Side-chain changes in a minibinder against a Porphyromonas START-like protein

The starting design was a helical minibinder of 73 residues, modelled against a START-like domain-containing protein from Porphyromonas. It sat with its third helix along the target, while the preceding loop and the first helix also made contact. All structures were computed, and each outcome came from comparing predicted interfaces rather than from measurement.

Target sequence: MPLRQKRLYWPLFFRDDLIMEKNKLQLEYVFDRVSTRSLWRYLSTPDGLSEWFAYDVRLEDNGDFYFQWDKNSGEKASVLEQREGERIRFQWHREQDQNACFEFVIHHSELTGGKSLEVIDYIAPEEVADMEHFWNNLISRLRLSLGAPE

Starting binder sequence: MPELSFEELRQLLQEIAEQVSKGMSAEEVRRAFRELYEEVVDEFPAYGLKRLFREARELMQEEDARRQAREGQ

Binder Tyr47 lay among target aromatics, including Phe53, Trp69, Trp92 and Phe134, and hydrogen-bonded to target Asp121. Binder Phe6, Phe44 and Pro45 rested around target Trp69 and Asp70. Along the third helix, binder Lys50, Arg51, Arg54 and Arg57 paired with acidic target residues. Each trial was compared with the baseline, meaning the best design so far.

Trial 1 changed lysine 50 to valine, arginine 57 to phenylalanine and glutamine 61 to valine, and was predicted to weaken binding greatly. Binder position 50 lost its salt bridge to target Asp121, position 57 lost those to target Glu126 and Glu127, and the binder shifted. Hydrophobic packing apparently could not replace charge pairing on this acidic surface.

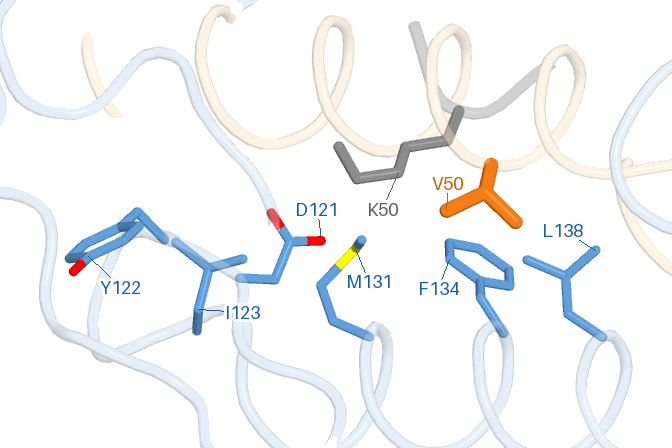
Lysine 50 to valine near target Asp121 and Phe134, with the old side chain gray, the new one orange and target residues blue. In every panel, a dashed line is a polar contact in that particular model; the text counts only contacts that most of the models share.

In trial 2, arginine 51 to isoleucine, leucine 52 to isoleucine and glutamine 61 to leucine were disfavored by the calculation. Binder Arg51 had lain against target Trp92 and bridged to Glu75 and Glu95, whereas the short, uncharged isoleucine only grazed the target. Binder positions 52 and 61 had little or no contact before or after, making Arg51 the likeliest loss.

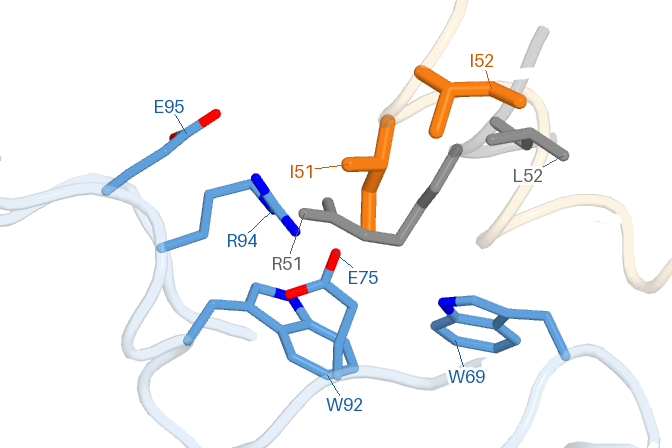
Arginine 51 and leucine 52 to isoleucine, with target Glu75, Trp92 and Glu95.

Trial 3 combined arginine 10 to histidine, tyrosine 47 to asparagine and lysine 50 to arginine. The calculation strongly disfavored it and could not place the binder reliably. Asparagine is small and polar, so it probably could not fill the aromatic pocket that binder Tyr47 had occupied.

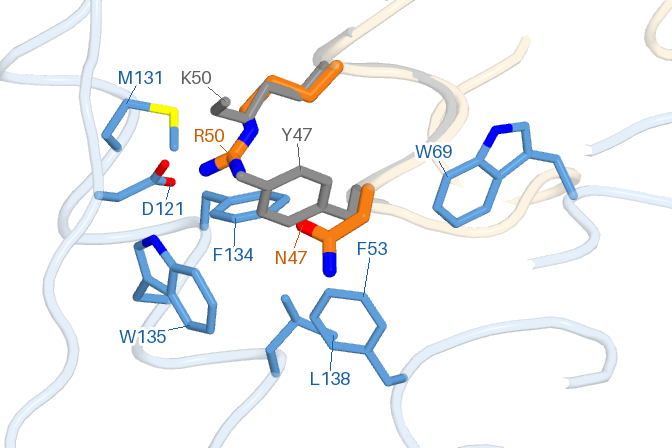
Tyrosine 47 to asparagine and lysine 50 to arginine, overlaid on the baseline pose near target Trp69 and Asp121.

Serine 5 to threonine, alanine 46 to proline and arginine 57 to lysine, in trial 4, left predicted binding about the same. Binder Pro46 reached beyond target Phe134 to Leu138 and Arg141, while binder Lys57 kept the bridge to target Glu127 but not Glu126. Gain and loss may have cancelled, and the starting design remained the baseline.

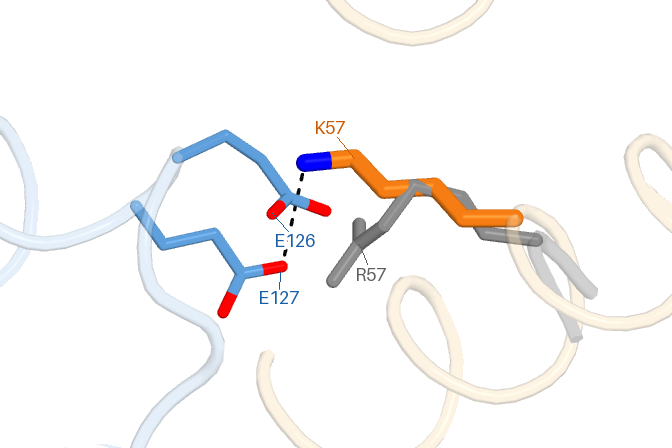
Arginine 57 to lysine beside target Glu126 and Glu127.

Trial 5 changed proline 45 to alanine, arginine 51 to lysine and arginine 57 to histidine, and predicted binding fell sharply. No dependable placement emerged. Binder Pro45 had rested on target Ala54, Tyr55 and Trp69, and alanine may have loosened that loop while the shorter replacements for arginine compromised the salt bridges.

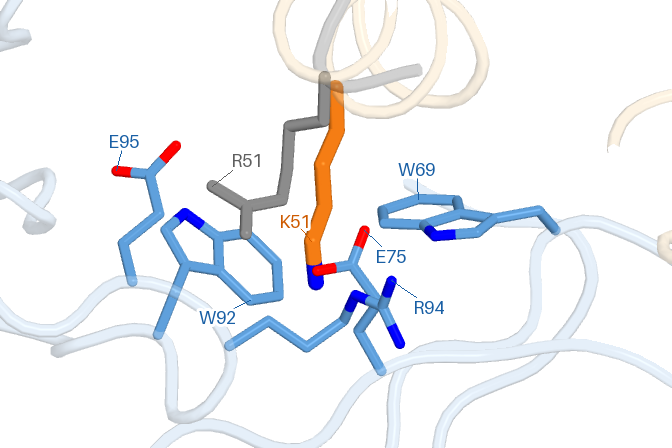
Arginine 51 to lysine, overlaid on the baseline pose near target Glu75, Trp92 and Glu95.

Trial 6 combined alanine 46 to proline, lysine 50 to arginine and glutamate 58 to arginine, and was predicted to strengthen binding. Binder Pro46 again reached target Leu138 and Arg141, and binder Arg50 bridged to target Glu127 as well as Asp121. At binder position 58, a negative charge beside target Glu95 gave way to salt bridges with Glu95 and Asp97. Better charge matching plausibly helped, although no change was tested alone. All three were carried into the new baseline.

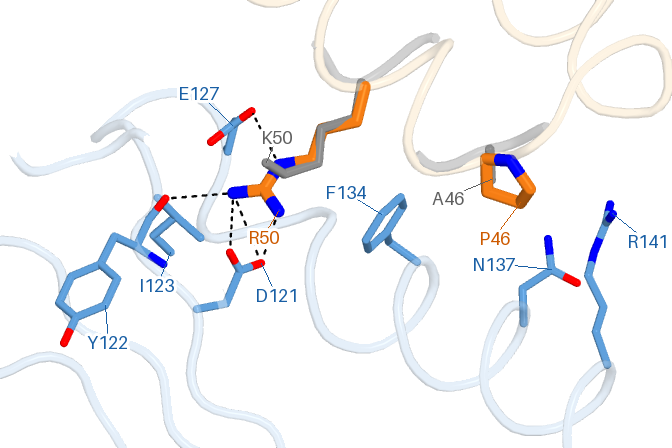
Lysine 50 to arginine and alanine 46 to proline, with target Asp121, Glu127, Phe134 and Arg141.

In trial 7, arginine 10 to aspartate, proline 46 to valine and arginine 54 to glutamine were heavily disfavored by the calculation. The binder moved, its Val46 meeting target Ala54 and Trp69 instead of the helix bearing Phe134. Binder position 54 also lost its bridge to target Glu127 and its hydrogen bonds to the target backbone at Asn99 and Tyr122. The displacement may have mattered as much as those bonds.

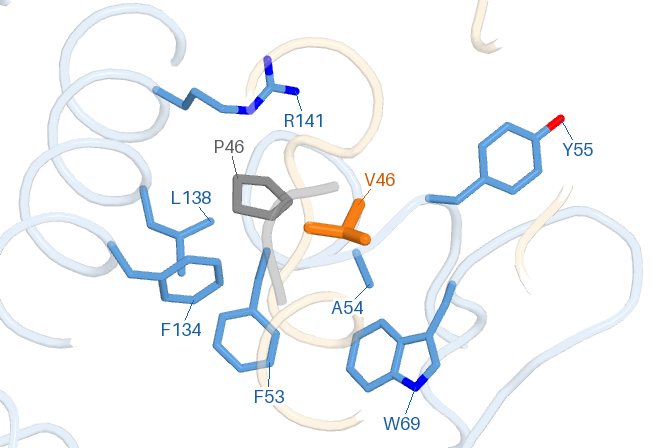
Proline 46 to valine, with target Ala54, Trp69 and Phe134.

Trial 8 changed tyrosine 47 to valine, arginine 50 to glutamine and arginine 51 to asparagine, and much weaker binding was predicted. Binder Val47 still touched the aromatic pocket but could not hydrogen-bond to target Asp121. The neutral amides gave up the arginines' salt bridges, and a hydrogen bond from binder Asn51 to target Glu75 seemed a poor substitute.

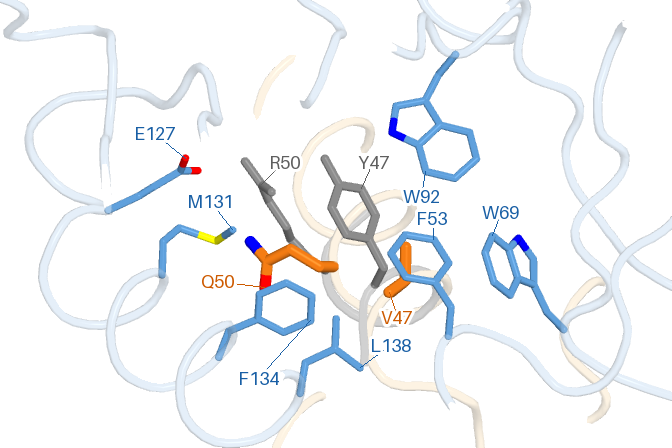
Tyrosine 47 to valine and arginine 50 to glutamine, with target Trp69, Trp92 and Glu127.

Glutamate 7 to methionine, proline 46 to leucine and arginine 54 to tryptophan made up trial 9, which was predicted to weaken binding. Binder Leu46 stayed against target Phe134 and Leu138, but binder Trp54 merely leaned on target Glu95, without arginine's salt bridge or backbone hydrogen bonds. The pose shifted, perhaps to accommodate the bulkier side chains.

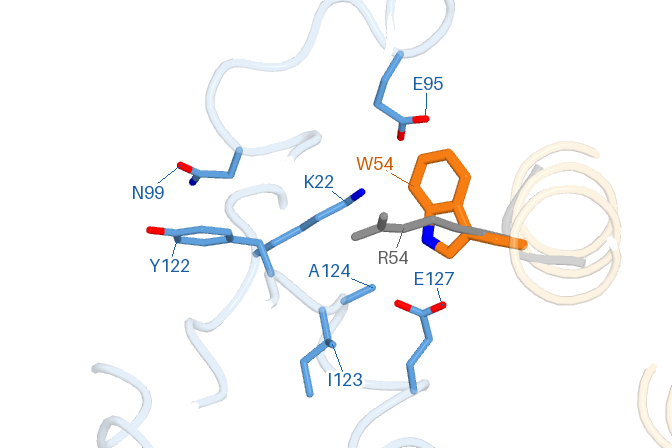
Arginine 54 to tryptophan near target Glu95, Asn99, Tyr122 and Glu127.

Trial 10 introduced tyrosine 47 to threonine, arginine 51 to isoleucine and arginine 54 to lysine, a set the calculation strongly disfavored. Binder Thr47 no longer reached target Asp121, Phe134 or Trp135, and binder Ile51 kept its packing but formed no salt bridges. Binder Lys54 turned from target Glu127 to Glu95, which apparently did not compensate.

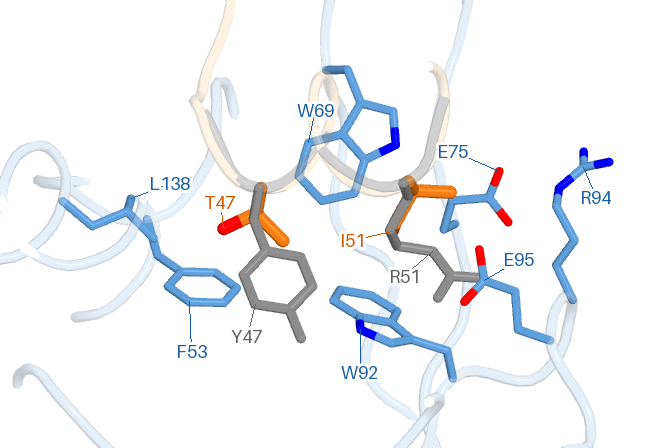
Tyrosine 47 to threonine and arginine 51 to isoleucine, with target Trp69, Glu75 and Trp92.

With proline 45 to alanine, tyrosine 47 to leucine and arginine 50 to glutamate, trial 11 was predicted to weaken binding severely. The binder's position became uncertain. Judging from the old contacts, glutamate would face repulsion from target Asp121 and Glu127, and leucine would offer the pocket neither a ring nor a hydroxyl.

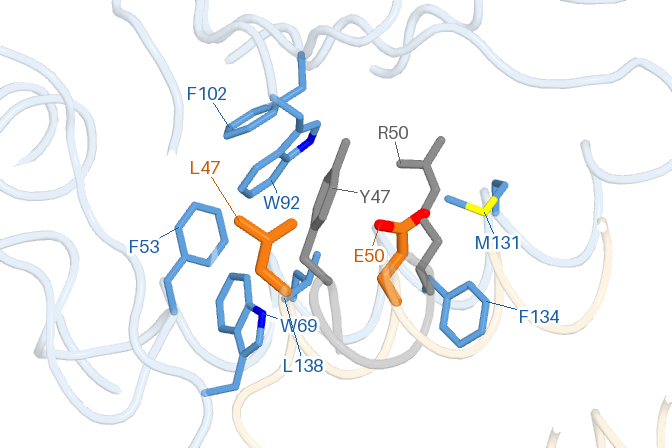
Tyrosine 47 to leucine and arginine 50 to glutamate, overlaid on the baseline pose near target Trp92, Met131 and Phe134.

Trial 12 changed tyrosine 47 to phenylalanine, arginine 50 to methionine and arginine 57 to methionine, and was strongly disfavored by the calculation. Binder Phe47 stayed in the pocket but lacked the hydroxyl for target Asp121. Binder Met50 lost the bridges to target Asp121 and Glu127, and binder Met57 lost a hydrogen bond to the backbone of target Glu126. Packing without these polar contacts appeared insufficient.

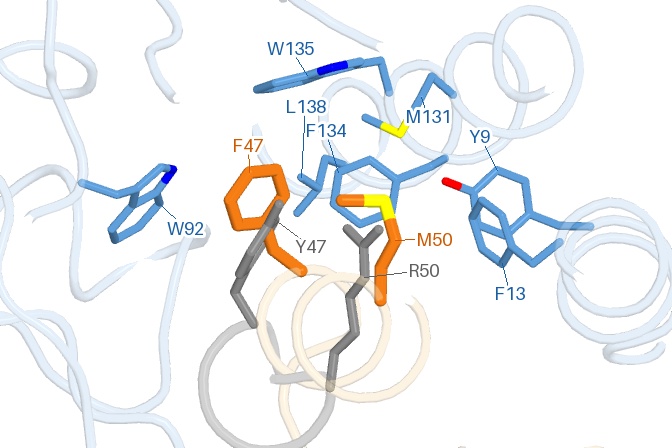
Tyrosine 47 to phenylalanine and arginine 50 to methionine, with target Phe13, Trp92 and Met131.

In trial 13, serine 5 to leucine, arginine 10 to tryptophan and tyrosine 47 to lysine brought a large drop in predicted binding. The model found no convincing arrangement of the pair. Binder positions 5 and 10 had been peripheral, so the cost of burying lysine's charge among the target's aromatic rings was the likeliest cause.

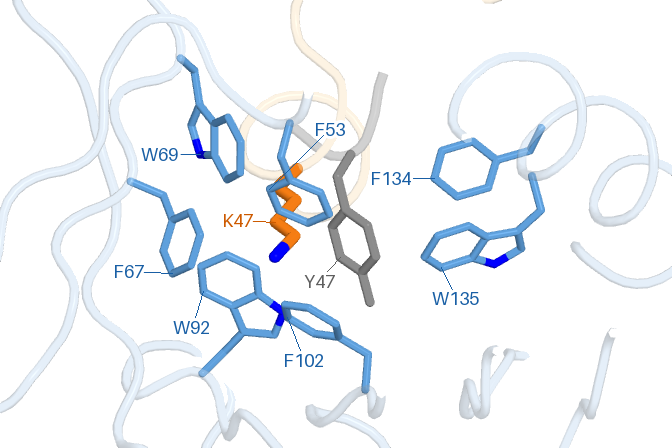
Tyrosine 47 to lysine, overlaid on the baseline pose among target Phe53, Trp69 and Trp92.

Trial 14 combined phenylalanine 6 to tyrosine, arginine 54 to glutamine and glutamate 55 to lysine, and was roughly neutral in the calculation. Binder Tyr6 kept phenylalanine's contacts, and binder position 55 swapped a bridge to target Arg94 for one to Glu75. Binder Gln54 hardly engaged the target, suggesting that arginine there was dispensable or that the other changes offset its loss. None was kept.

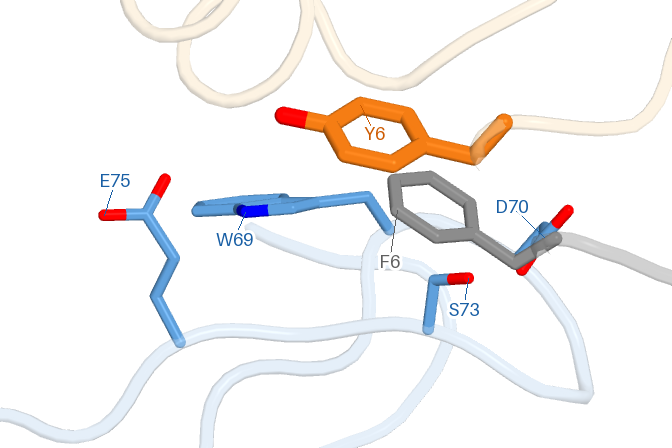
Phenylalanine 6 to tyrosine beside target Trp69, Asp70 and Ser73.

Glutamate 18 to arginine, arginine 57 to tyrosine and glutamine 61 to arginine, in trial 15, were favored by the calculation. Binder Arg61 formed a salt bridge with target Glu126, which glutamine had only brushed, and binder Tyr57 lay against the same residue without the former backbone hydrogen bond. The new bridge was a plausible cause, while any effect of binder Arg18 was not explained by contacts. All three entered the baseline.

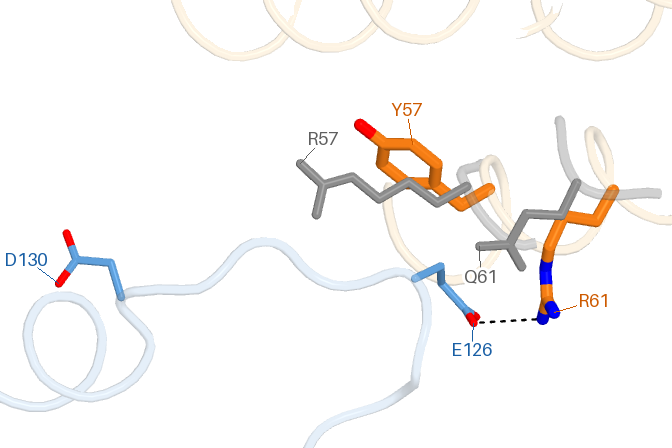
Arginine 57 to tyrosine and glutamine 61 to arginine, with target Glu126 and Asp130.

Trial 16 changed arginine 10 to glutamine, glycine 48 to tyrosine and tyrosine 57 to histidine, and was predicted to weaken binding greatly. The complex could not be modelled with confidence. Binder Gly48 had just skimmed target Trp69, so a large ring there may have clashed, though disturbed packing on target Glu126 could also have contributed.

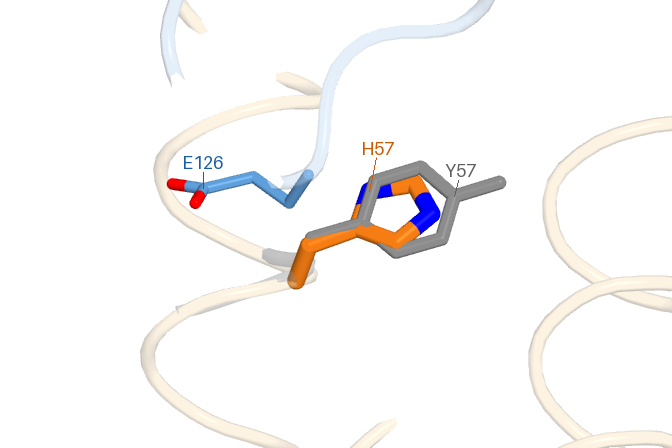
Tyrosine 57 to histidine, overlaid on the baseline pose beside target Glu126.

The best design came from trial 15 and was favored over the start, with a confidently predicted interface. It carried Pro46, Arg50 and Arg58 from trial 6, together with Arg18, Tyr57 and Arg61.

Final binder sequence: MPELSFEELRQLLQEIARQVSKGMSAEEVRRAFRELYEEVVDEFPPYGLRRLFREAYRLMREEDARRQAREGQ

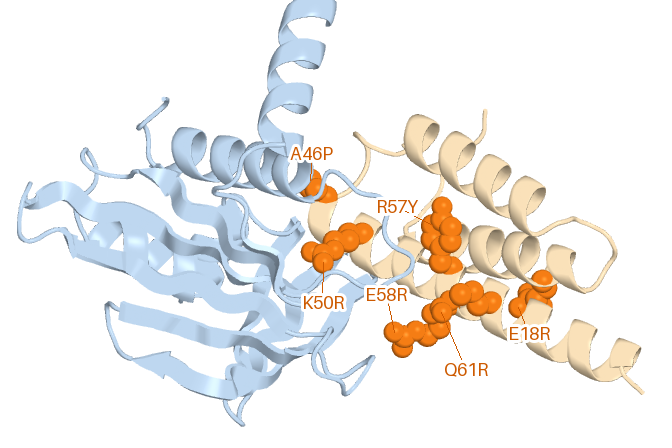
The final complex, with the target pale blue, the binder pale orange and side chains that differ from the start as orange spheres.

For this target, the predictions favored an aromatic anchor followed by a positively charged helix face. Binder position 47 was best served by tyrosine, which filled the aromatic pocket and hydrogen-bonded to target Asp121. Every variant replacing it fared far worse, though each carried other changes too. Beside it, the favored designs had prolines at 45 and 46 and glycine at 48, while position 6 appeared to accept phenylalanine or tyrosine. Arginines at binder positions 50, 51, 58 and 61 matched the acidic surface of target Glu75, Glu95, Asp121, Glu126 and Glu127. The need for arginine at 54 was less certain, and 57 accommodated tyrosine when Arg61 was present. The calculation disfavored combinations that shrank or charged the anchor, removed positive charge at 50 or 51, replaced Pro45, or put a bulky ring at 48 or 54.